Reading a Binder Against the HicA Toxin, One Substitution at a Time

The surface that the binder covers is a mixed one: an exposed loop rich in polar residues and histidine, a few strand residues beside it, and two helical stretches that offer both greasy and polar side chains. It belongs to a HicA family toxin from Bacteroidota, the toxin half of a type II toxin-antitoxin system. The binder is a helical minibinder of 63 residues. Every structure and every binding outcome described here is calculated, and none has been measured in a laboratory.

Target sequence: MAVLDPKKAISNLLQKGFIKESSHHHYYEFWHDNKLVARTYSSHNGQELNDFLIASMAKQCGMPKKFFIEFAKCTKSKEDFINLLKEKGDI
Starting binder sequence: DRDEEELYNLSQAASAATKTGDRKLQNEVVSEFERRAAEMAKIDPEMAERYREVLELFKEAIA

A model of the two together, with the target as the first chain:
Amino acid sequence: MAVLDPKKAISNLLQKGFIKESSHHHYYEFWHDNKLVARTYSSHNGQELNDFLIASMAKQCGMPKKFFIEFAKCTKSKEDFINLLKEKGDI
Amino acid sequence: DRDEEELYNLSQAASAATKTGDRKLQNEVVSEFERRAAEMAKIDPEMAERYREVLELFKEAIA
């Protein structure tokens, strides 16, 4: 089962164009052509993300779990994500 | 935040139950997760949806 450092993962999402929504919960959103195409949640308490939380975040972003892990570790780029969304027909 | 800690604790229990293959434990964790998601829906529907999504992934893993 995979684990991710949430602080590093979030930093990488922000670098790739996710926007933080600072409401009661910490949501991270990706917008393309004025359309919200991904919205995910991450804990601000710094606890390691376990396999089910990682899978949940991946699904919320429209990514296969492996793709999300690679995206969060900077092995997949913003352009790779946009291409994925185009292939799926989401954009 | 207490609701974030609760989801984390439930997901850790789900991960452990999946690894054991213990069907009784798995069913107990599903029941508790369902109960907690229902309680959260009364307080914070957005967080409750997060609970339900994790629960569905857990159910799929042990089906």

In the starting model, two binder helices make nearly all the contacts. On helix 1, Glu4 meets the target's Ser43, Ser11 and Gln12 hydrogen-bond to the target's Asn50, and Ala14 and Ser15 rest on the target's Phe52. On helix 3, Glu46 pairs with the target's Arg39, Met47 and Arg50 lie against His25 and Tyr41 of the target, Glu53 bonds to its Ser56 and Gln60, and Phe58 covers Phe52 from the other side of the contact. Each round below changes the parent sequence, meaning the best design so far.

1. Glu4, on binder helix 1, hydrogen-bonds to the target's Ser43 and lies against it. The substitution is glutamate 4 to aspartate, which keeps the negative charge on a shorter side chain. Explain how it changes predicted binding to the target.
Prediction: It leaves computed binding about as it is, so the parent sequence stays. Asp4 hydrogen-bonds to the target's His44 instead of Ser43. Probably the retained charge lets one polar contact stand in for another.

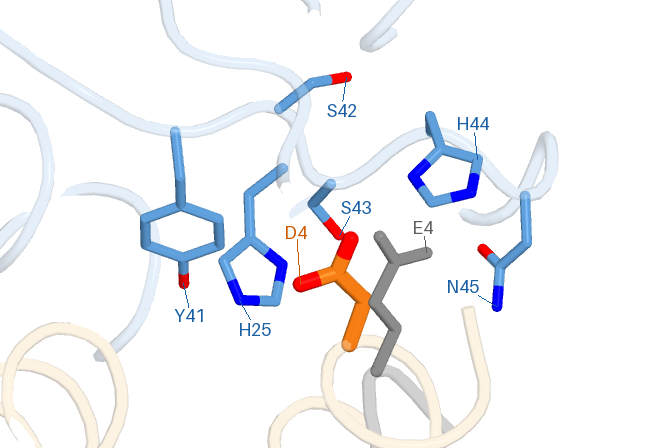
Close-up of glutamate 4 to aspartate, with the old side chain gray, the new one orange and the target's His25, Tyr41, Ser42, Ser43, His44 and Asn45 blue. The close-ups each come from a single predicted structure, whose polar contacts are dashed; a bond that most other predictions lack is treated as absent in the text.

2. Glu53, on binder helix 3, hydrogen-bonds to the target's Ser56 and Gln60 and packs against Ser56 and Lys59. The substitution is glutamate 53 to methionine. Does this variant retain less predicted affinity than the parent sequence?
Prediction: No, it is expected to retain about the same, and the parent sequence stays. Met53 touches the target's Ser56, Lys59 and Gln60 without hydrogen bonds, and Glu46 of the binder loses its bond to the target's Tyr27. Nonpolar contact from the flexible methionine may make up for the lost polar ones.

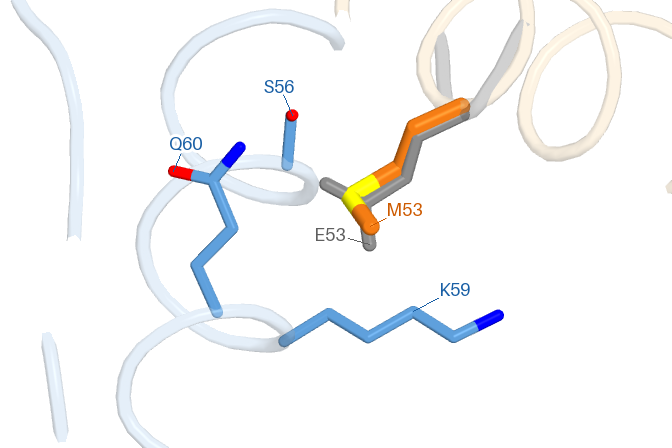
Close-up of glutamate 53 to methionine, with the target's Ser56, Lys59 and Gln60.

3. Ser15, on binder helix 1, sits against the target's Phe52. The substitution is serine 15 to valine, a small polar side chain for a slightly larger nonpolar one. We are deciding which designs to keep: should this variant bind the target worse than the parent sequence?
Prediction: No, it should bind far better, and valine 15 is carried forward. Val15 still covers the target's Phe52 and now also reaches Met1 and Asn50. The likely reason is that a nonpolar side chain suits the greasy surface of Phe52 and Met1 better than a hydroxyl does.

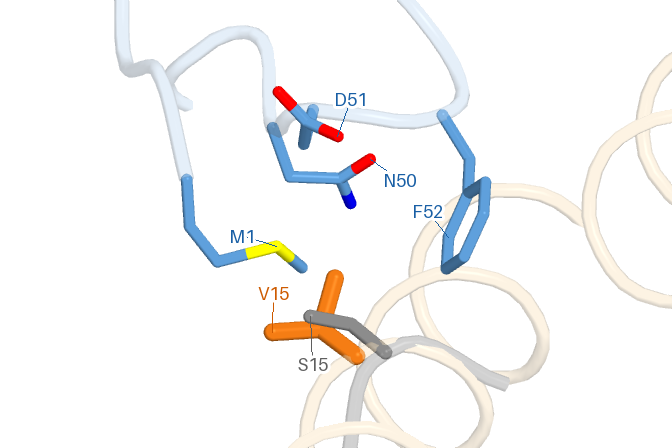
Close-up of serine 15 to valine, with the target's Met1, Asn50, Asp51 and Phe52.

4. Arg50, on binder helix 3, lies against the target's Tyr41. The substitution is arginine 50 to glutamine, which removes a positive charge and shortens the side chain. Explain how it changes predicted binding.
Prediction: It improves modelled binding, and glutamine 50 joins valine 15 in the parent sequence. Gln50 keeps its place against the target's Tyr41 and adds hydrogen bonds to Tyr27 and Gln60. Nearby, the binder's Glu4 and Met47 now touch Tyr41 too, while its Leu7 lets go of the target's Leu53. An uncharged, polar side chain seems to suit these polar neighbors.

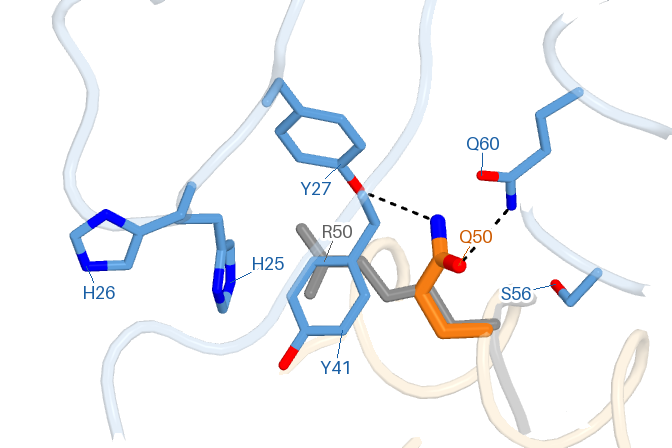
Close-up of arginine 50 to glutamine, with the target's His25, His26, Tyr27, Tyr41, Ser56 and Gln60.

5. Leu57, on binder helix 3, packs against the target's Ala55 and Ser56. The substitution is leucine 57 to asparagine, nonpolar to polar. Does this variant retain less predicted affinity than the parent sequence?
Prediction: No, computed affinity is about the same, and the parent sequence stays. Asn57 still touches the target's Ala55, and its side chain hydrogen-bonds to Lys59 and to the backbone of Phe52. The binder's Gln50, however, loses its bond to the target's Tyr27. New polar contacts plausibly offset the lost nonpolar surface.

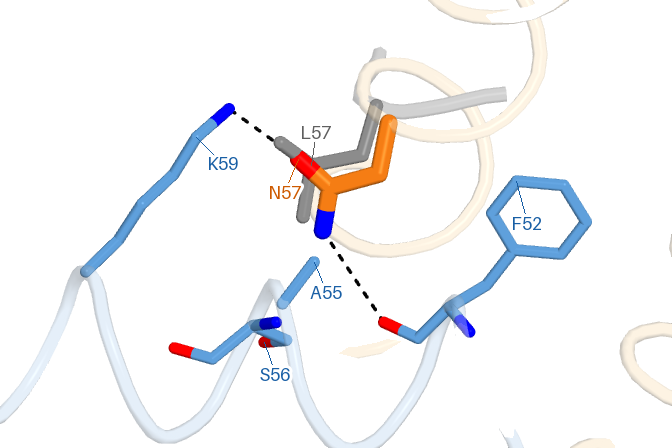
Close-up of leucine 57 to asparagine, with the target's Phe52, Ala55, Ser56 and Lys59.

6. Glu5, on binder helix 1, makes only marginal contact with the target's Asn45 and Gln47. The substitution is glutamate 5 to asparagine, which removes a charge. We are deciding which designs to keep: should this variant bind worse than the parent sequence?
Prediction: No, it should bind about equally well, and the parent sequence stays. Asn5 forms hydrogen bonds to the target's Asn45 and Gln47, but the backbone of the binder's Asp1 gives up its own bond to Asn45. The gain and the loss may roughly cancel.

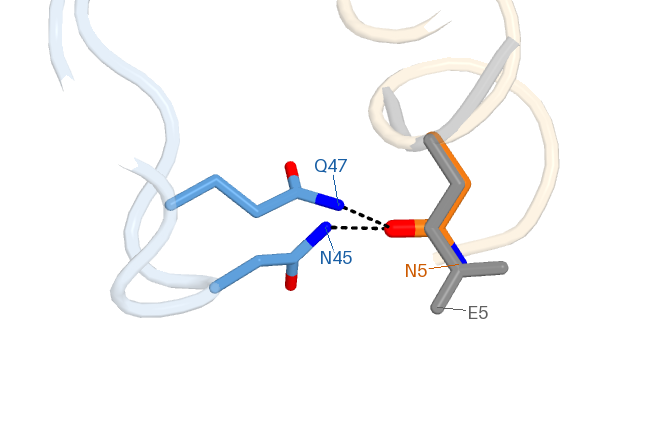
Close-up of glutamate 5 to asparagine, with the target's Asn45 and Gln47.

7. Ala14, on binder helix 1, sits directly against the target's Phe52. The substitution is alanine 14 to arginine, a tiny side chain for a long, charged one. Explain how it changes predicted binding.
Prediction: It weakens computed binding severely, and the parent sequence stays. The model cannot place this variant on the target with any confidence, so its contacts cannot be read. Size and charge are the likely trouble, since alanine's spot against Phe52 is close and nonpolar.

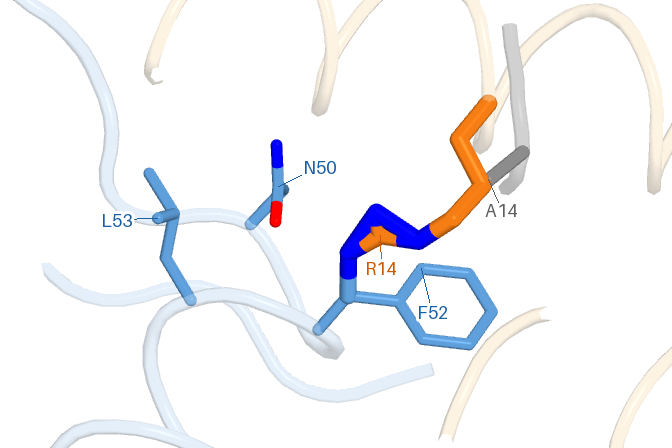
Close-up of alanine 14 to arginine, with the target's Asn50, Phe52 and Leu53.

8. Phe58, on binder helix 3, packs against the target's Phe52. The substitution is phenylalanine 58 to leucine, which stays nonpolar but loses the aromatic ring. Does this variant retain less predicted affinity than the parent sequence?
Prediction: Yes, it is expected to retain far less, and the parent sequence stays. Leu58 still touches the target's Phe52, and the binder's Thr18 and Leu57 now do so as well. Farther off, Glu4 loses its bond to the target's Ser43, and Tyr8 its contact with Glu48. The smaller, ringless side chain probably fills the space beside Phe52 less well.

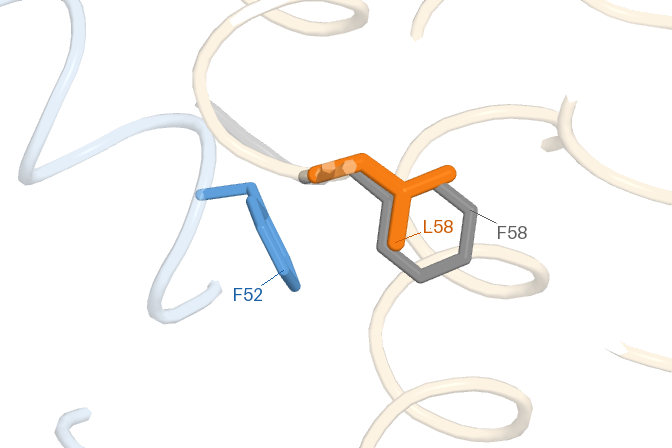
Close-up of phenylalanine 58 to leucine, with the target's Phe52.

9. Tyr8, on binder helix 1, packs against the target's Gln47 and Glu48. The substitution is tyrosine 8 to asparagine, a large aromatic side chain for a small polar one. We are deciding which designs to keep: should this variant bind worse than the parent sequence?
Prediction: No, it should bind about as well, and the parent sequence stays. Asn8 hydrogen-bonds to the target's Gln47 and to the backbone of Glu48, and touches Leu53. In exchange, the binder's Glu4 loses contacts with the target's Tyr41 and Ser43. Polar contact seems able to replace the ring here.

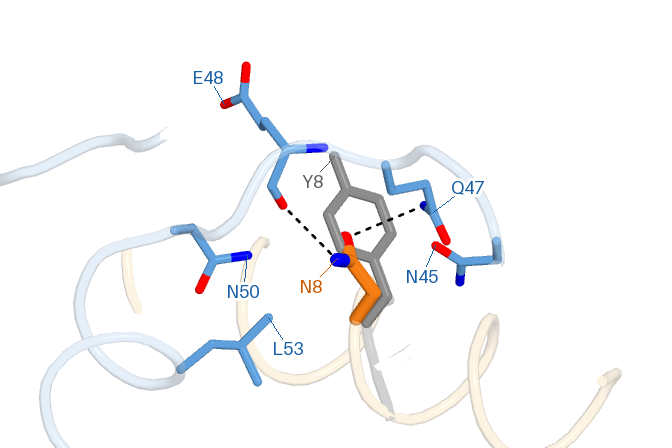
Close-up of tyrosine 8 to asparagine, with the target's Asn45, Gln47, Glu48, Asn50 and Leu53.

10. Met47, on binder helix 3, packs against the target's His25 and Tyr41. The substitution is methionine 47 to phenylalanine, a flexible nonpolar side chain for a flat aromatic one. Explain how it changes predicted binding.
Prediction: It strengthens modelled binding, and phenylalanine 47 is carried forward with valine 15 and glutamine 50. Phe47 touches the same two target residues. Around it, the binder's Asp3 takes up a hydrogen bond to His25 as Asp44 drops one. A nonpolar ring probably suits the two ring-bearing neighbors.

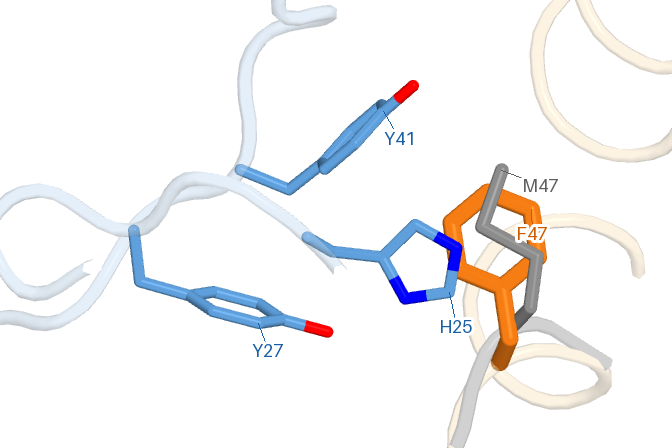
Close-up of methionine 47 to phenylalanine, with the target's His25, Tyr27 and Tyr41.

11. Glu46, on binder helix 3, forms a salt bridge with the target's Arg39. The substitution is glutamate 46 to threonine, which is shorter and uncharged. Does this variant retain less predicted affinity than the parent sequence?
Prediction: Yes, it is expected to retain less, and the parent sequence stays. Thr46 only grazes the target's Tyr27, and the salt bridge is gone. Leaving the positive charge of Arg39 without its partner is the likely cost.

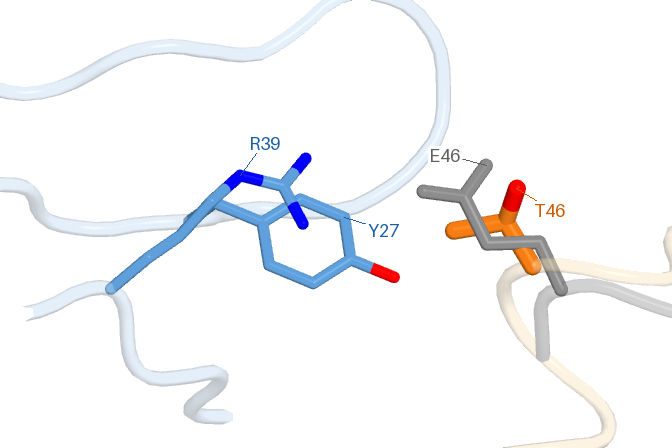
Close-up of glutamate 46 to threonine, with the target's Tyr27 and Arg39.

12. Glu53 returns, still bonded to the target's Ser56 and Gln60 and resting on Lys59. The substitution is glutamate 53 to tryptophan. We are deciding which designs to keep: should this variant bind worse than the parent sequence?
Prediction: Yes, it should bind worse, and the parent sequence stays. Trp53 packs against the target's Lys59 and Gln60 but makes no hydrogen bond, even though the binder's Glu60 gains a salt bridge with Lys59. Lost hydrogen bonds alone may not explain this, because methionine lost them too at little predicted cost, though in an earlier parent. The bulk of tryptophan may add to the problem.

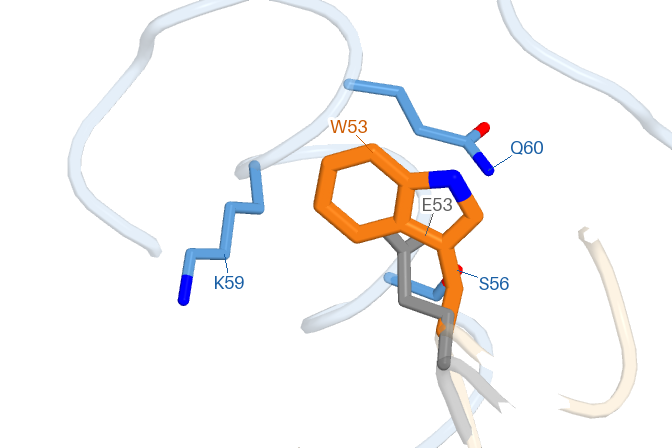
Close-up of glutamate 53 to tryptophan, with the target's Ser56, Lys59 and Gln60.

13. Ser11, on binder helix 1, hydrogen-bonds to the target's Asn50 and packs against Leu53. The substitution is serine 11 to alanine, which removes just the hydroxyl. Explain how it changes predicted binding.
Prediction: It weakens computed binding severely, and the parent sequence stays. Ala11 still touches the target's Leu53, and only its backbone now bonds to Asn50. The binder's Gln12 also loses its bond to Asn50, and Asp3 its bond to His25. Losing the polar hydroxyl probably matters, though the contacts do not fully account for so large a drop.

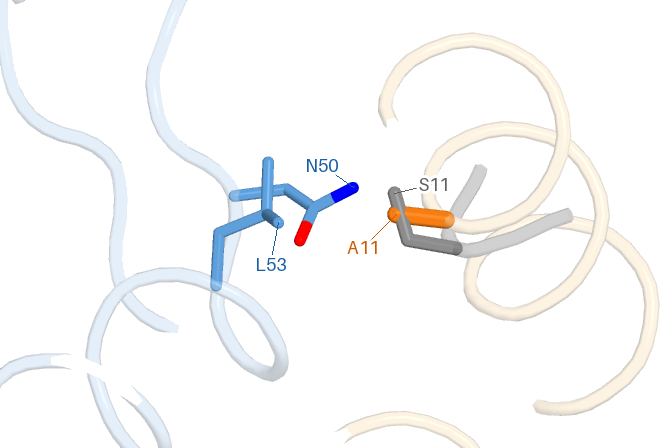
Close-up of serine 11 to alanine, with the target's Asn50 and Leu53.

14. Asp3, near the start of binder helix 1, hydrogen-bonds to the target's His25 and lies against it. The substitution is aspartate 3 to tyrosine, a small charged side chain for a large aromatic one. Does this variant retain less predicted affinity than the parent sequence?
Prediction: Yes, it is expected to retain less, and the parent sequence stays. Tyr3 finds no lasting contact with the target, although the binder's Asp44 picks up a bond to His25. The large ring apparently cannot replace the small acid here.

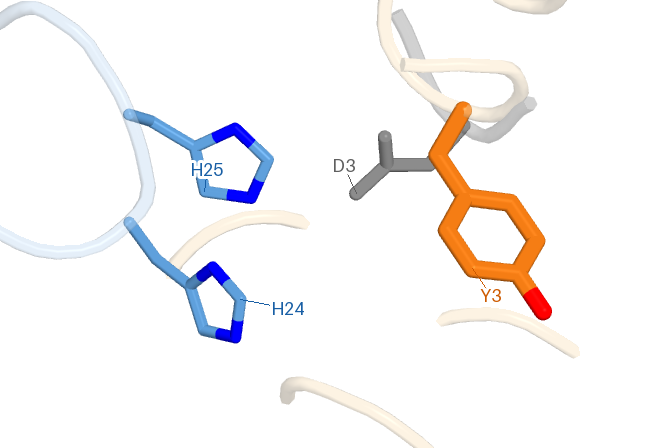
Close-up of aspartate 3 to tyrosine, with the target's His24 and His25.

15. Phe47, on binder helix 3, packs against the target's His25 and Tyr41. The substitution is phenylalanine 47 to tyrosine, which keeps the ring and adds a hydroxyl. We are deciding which designs to keep: should this variant bind worse than the parent sequence?
Prediction: Yes, it should bind worse, and the parent sequence stays. Tyr47 holds on to the target's His25 but loses Tyr41, and the binder's Glu53 no longer packs against Lys59. The added polar group likely fits poorly in a spot that favors a plain ring.

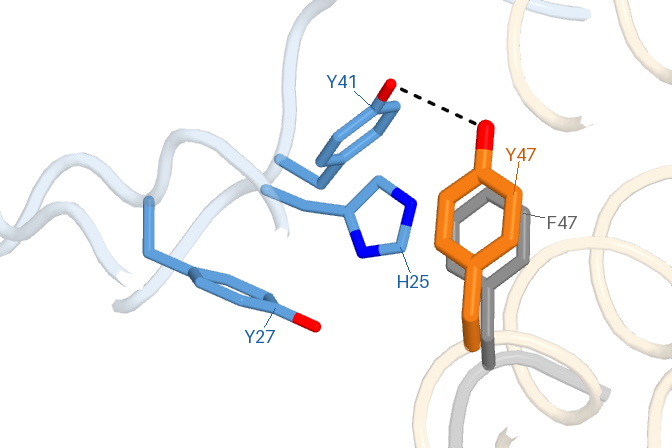
Close-up of phenylalanine 47 to tyrosine, with the target's His25, Tyr27 and Tyr41.

16. Glu53 again holds the target's Ser56 and Gln60 by hydrogen bonds and touches Lys59. The substitution is glutamate 53 to phenylalanine. Explain how it changes predicted binding.
Prediction: It weakens modelled binding, and the parent sequence stays. Phe53 packs against the target's Lys59 and Gln60 with no hydrogen bond, much as tryptophan does. A rigid ring seems a poor exchange for the acid among these polar neighbors.

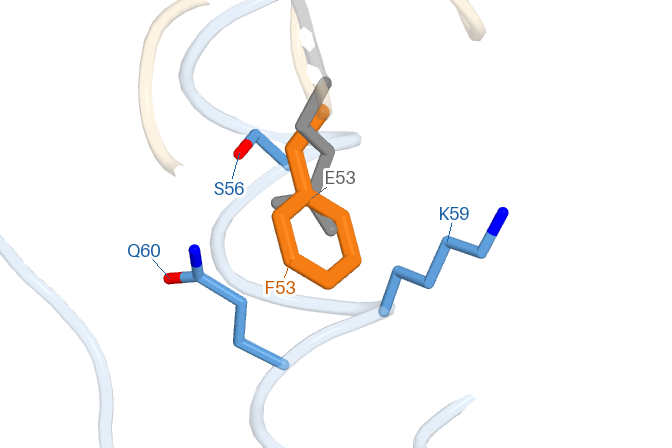
Close-up of glutamate 53 to phenylalanine, with the target's Ser56, Lys59 and Gln60.

17. Glu4 now hydrogen-bonds to the target's Tyr41 and His44 and packs against His25, Tyr41 and Ser43. The substitution is glutamate 4 to isoleucine, charged to nonpolar. Does this variant retain less predicted affinity than the parent sequence?
Prediction: Yes, it is expected to retain far less, and the parent sequence stays. Ile4 touches only the target's Ser42 and Ser43. The binder's Asp3 and Gln12 also lose their bonds to His25 and Asn50, while Tyr8 gains bonds to Ser42 and the backbone of Ser43. A nonpolar side chain cannot make the acid's hydrogen bonds, which fits with aspartate being tolerated earlier.

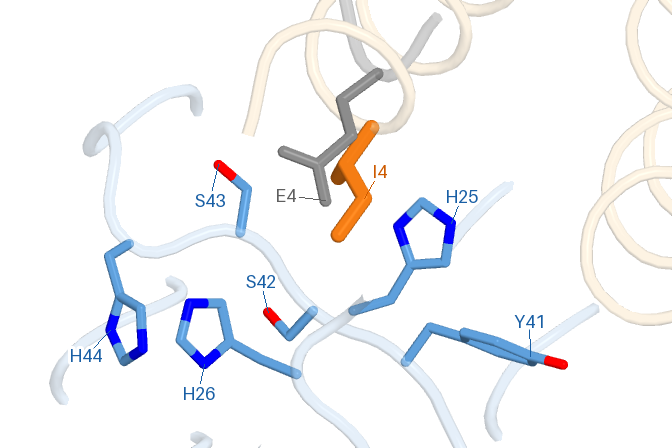
Close-up of glutamate 4 to isoleucine, with the target's His25, His26, Tyr41, Ser42, Ser43 and His44.

The best design overall is therefore the starting binder with three substitutions: serine 15 to valine, arginine 50 to glutamine and methionine 47 to phenylalanine. Its predicted binding is far better than that of the start.

Final binder sequence: DRDEEELYNLSQAAVAATKTGDRKLQNEVVSEFERRAAEMAKIDPEFAEQYREVLELFKEAIA

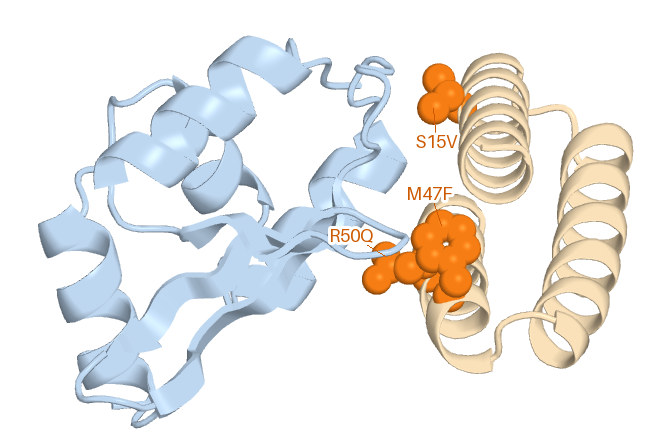
The whole final complex, with the target pale blue, the binder pale orange and the side chains that differ from the start shown as orange spheres.

What does this target want from a binder? The predictions favor a nonpolar center around the target's Phe52, with a small alanine at binder position 14, valine at 15 and a full phenylalanine ring at 58. A long charged side chain at 14 is best avoided, and leucine at 58 is not enough. Against the target's His25 and Tyr41, they favor phenylalanine at 47, over both methionine and tyrosine. Around this center they favor polar side chains matched to their neighbors: an acid at 4, where aspartate also serves but isoleucine does not; aspartate at 3 for His25; serine at 11 for Asn50; glutamate at 46 for Arg39; and glutamine at 50 beside Tyr41 and Gln60. At 53, glutamate or methionine looks acceptable and large aromatic rings do not, though methionine was tried in an earlier parent. Positions 5, 8 and 57 tolerate asparagine, so they seem to offer freedom more than gain. A new contact is not a gain in itself, since several substitutions add hydrogen bonds without any predicted benefit.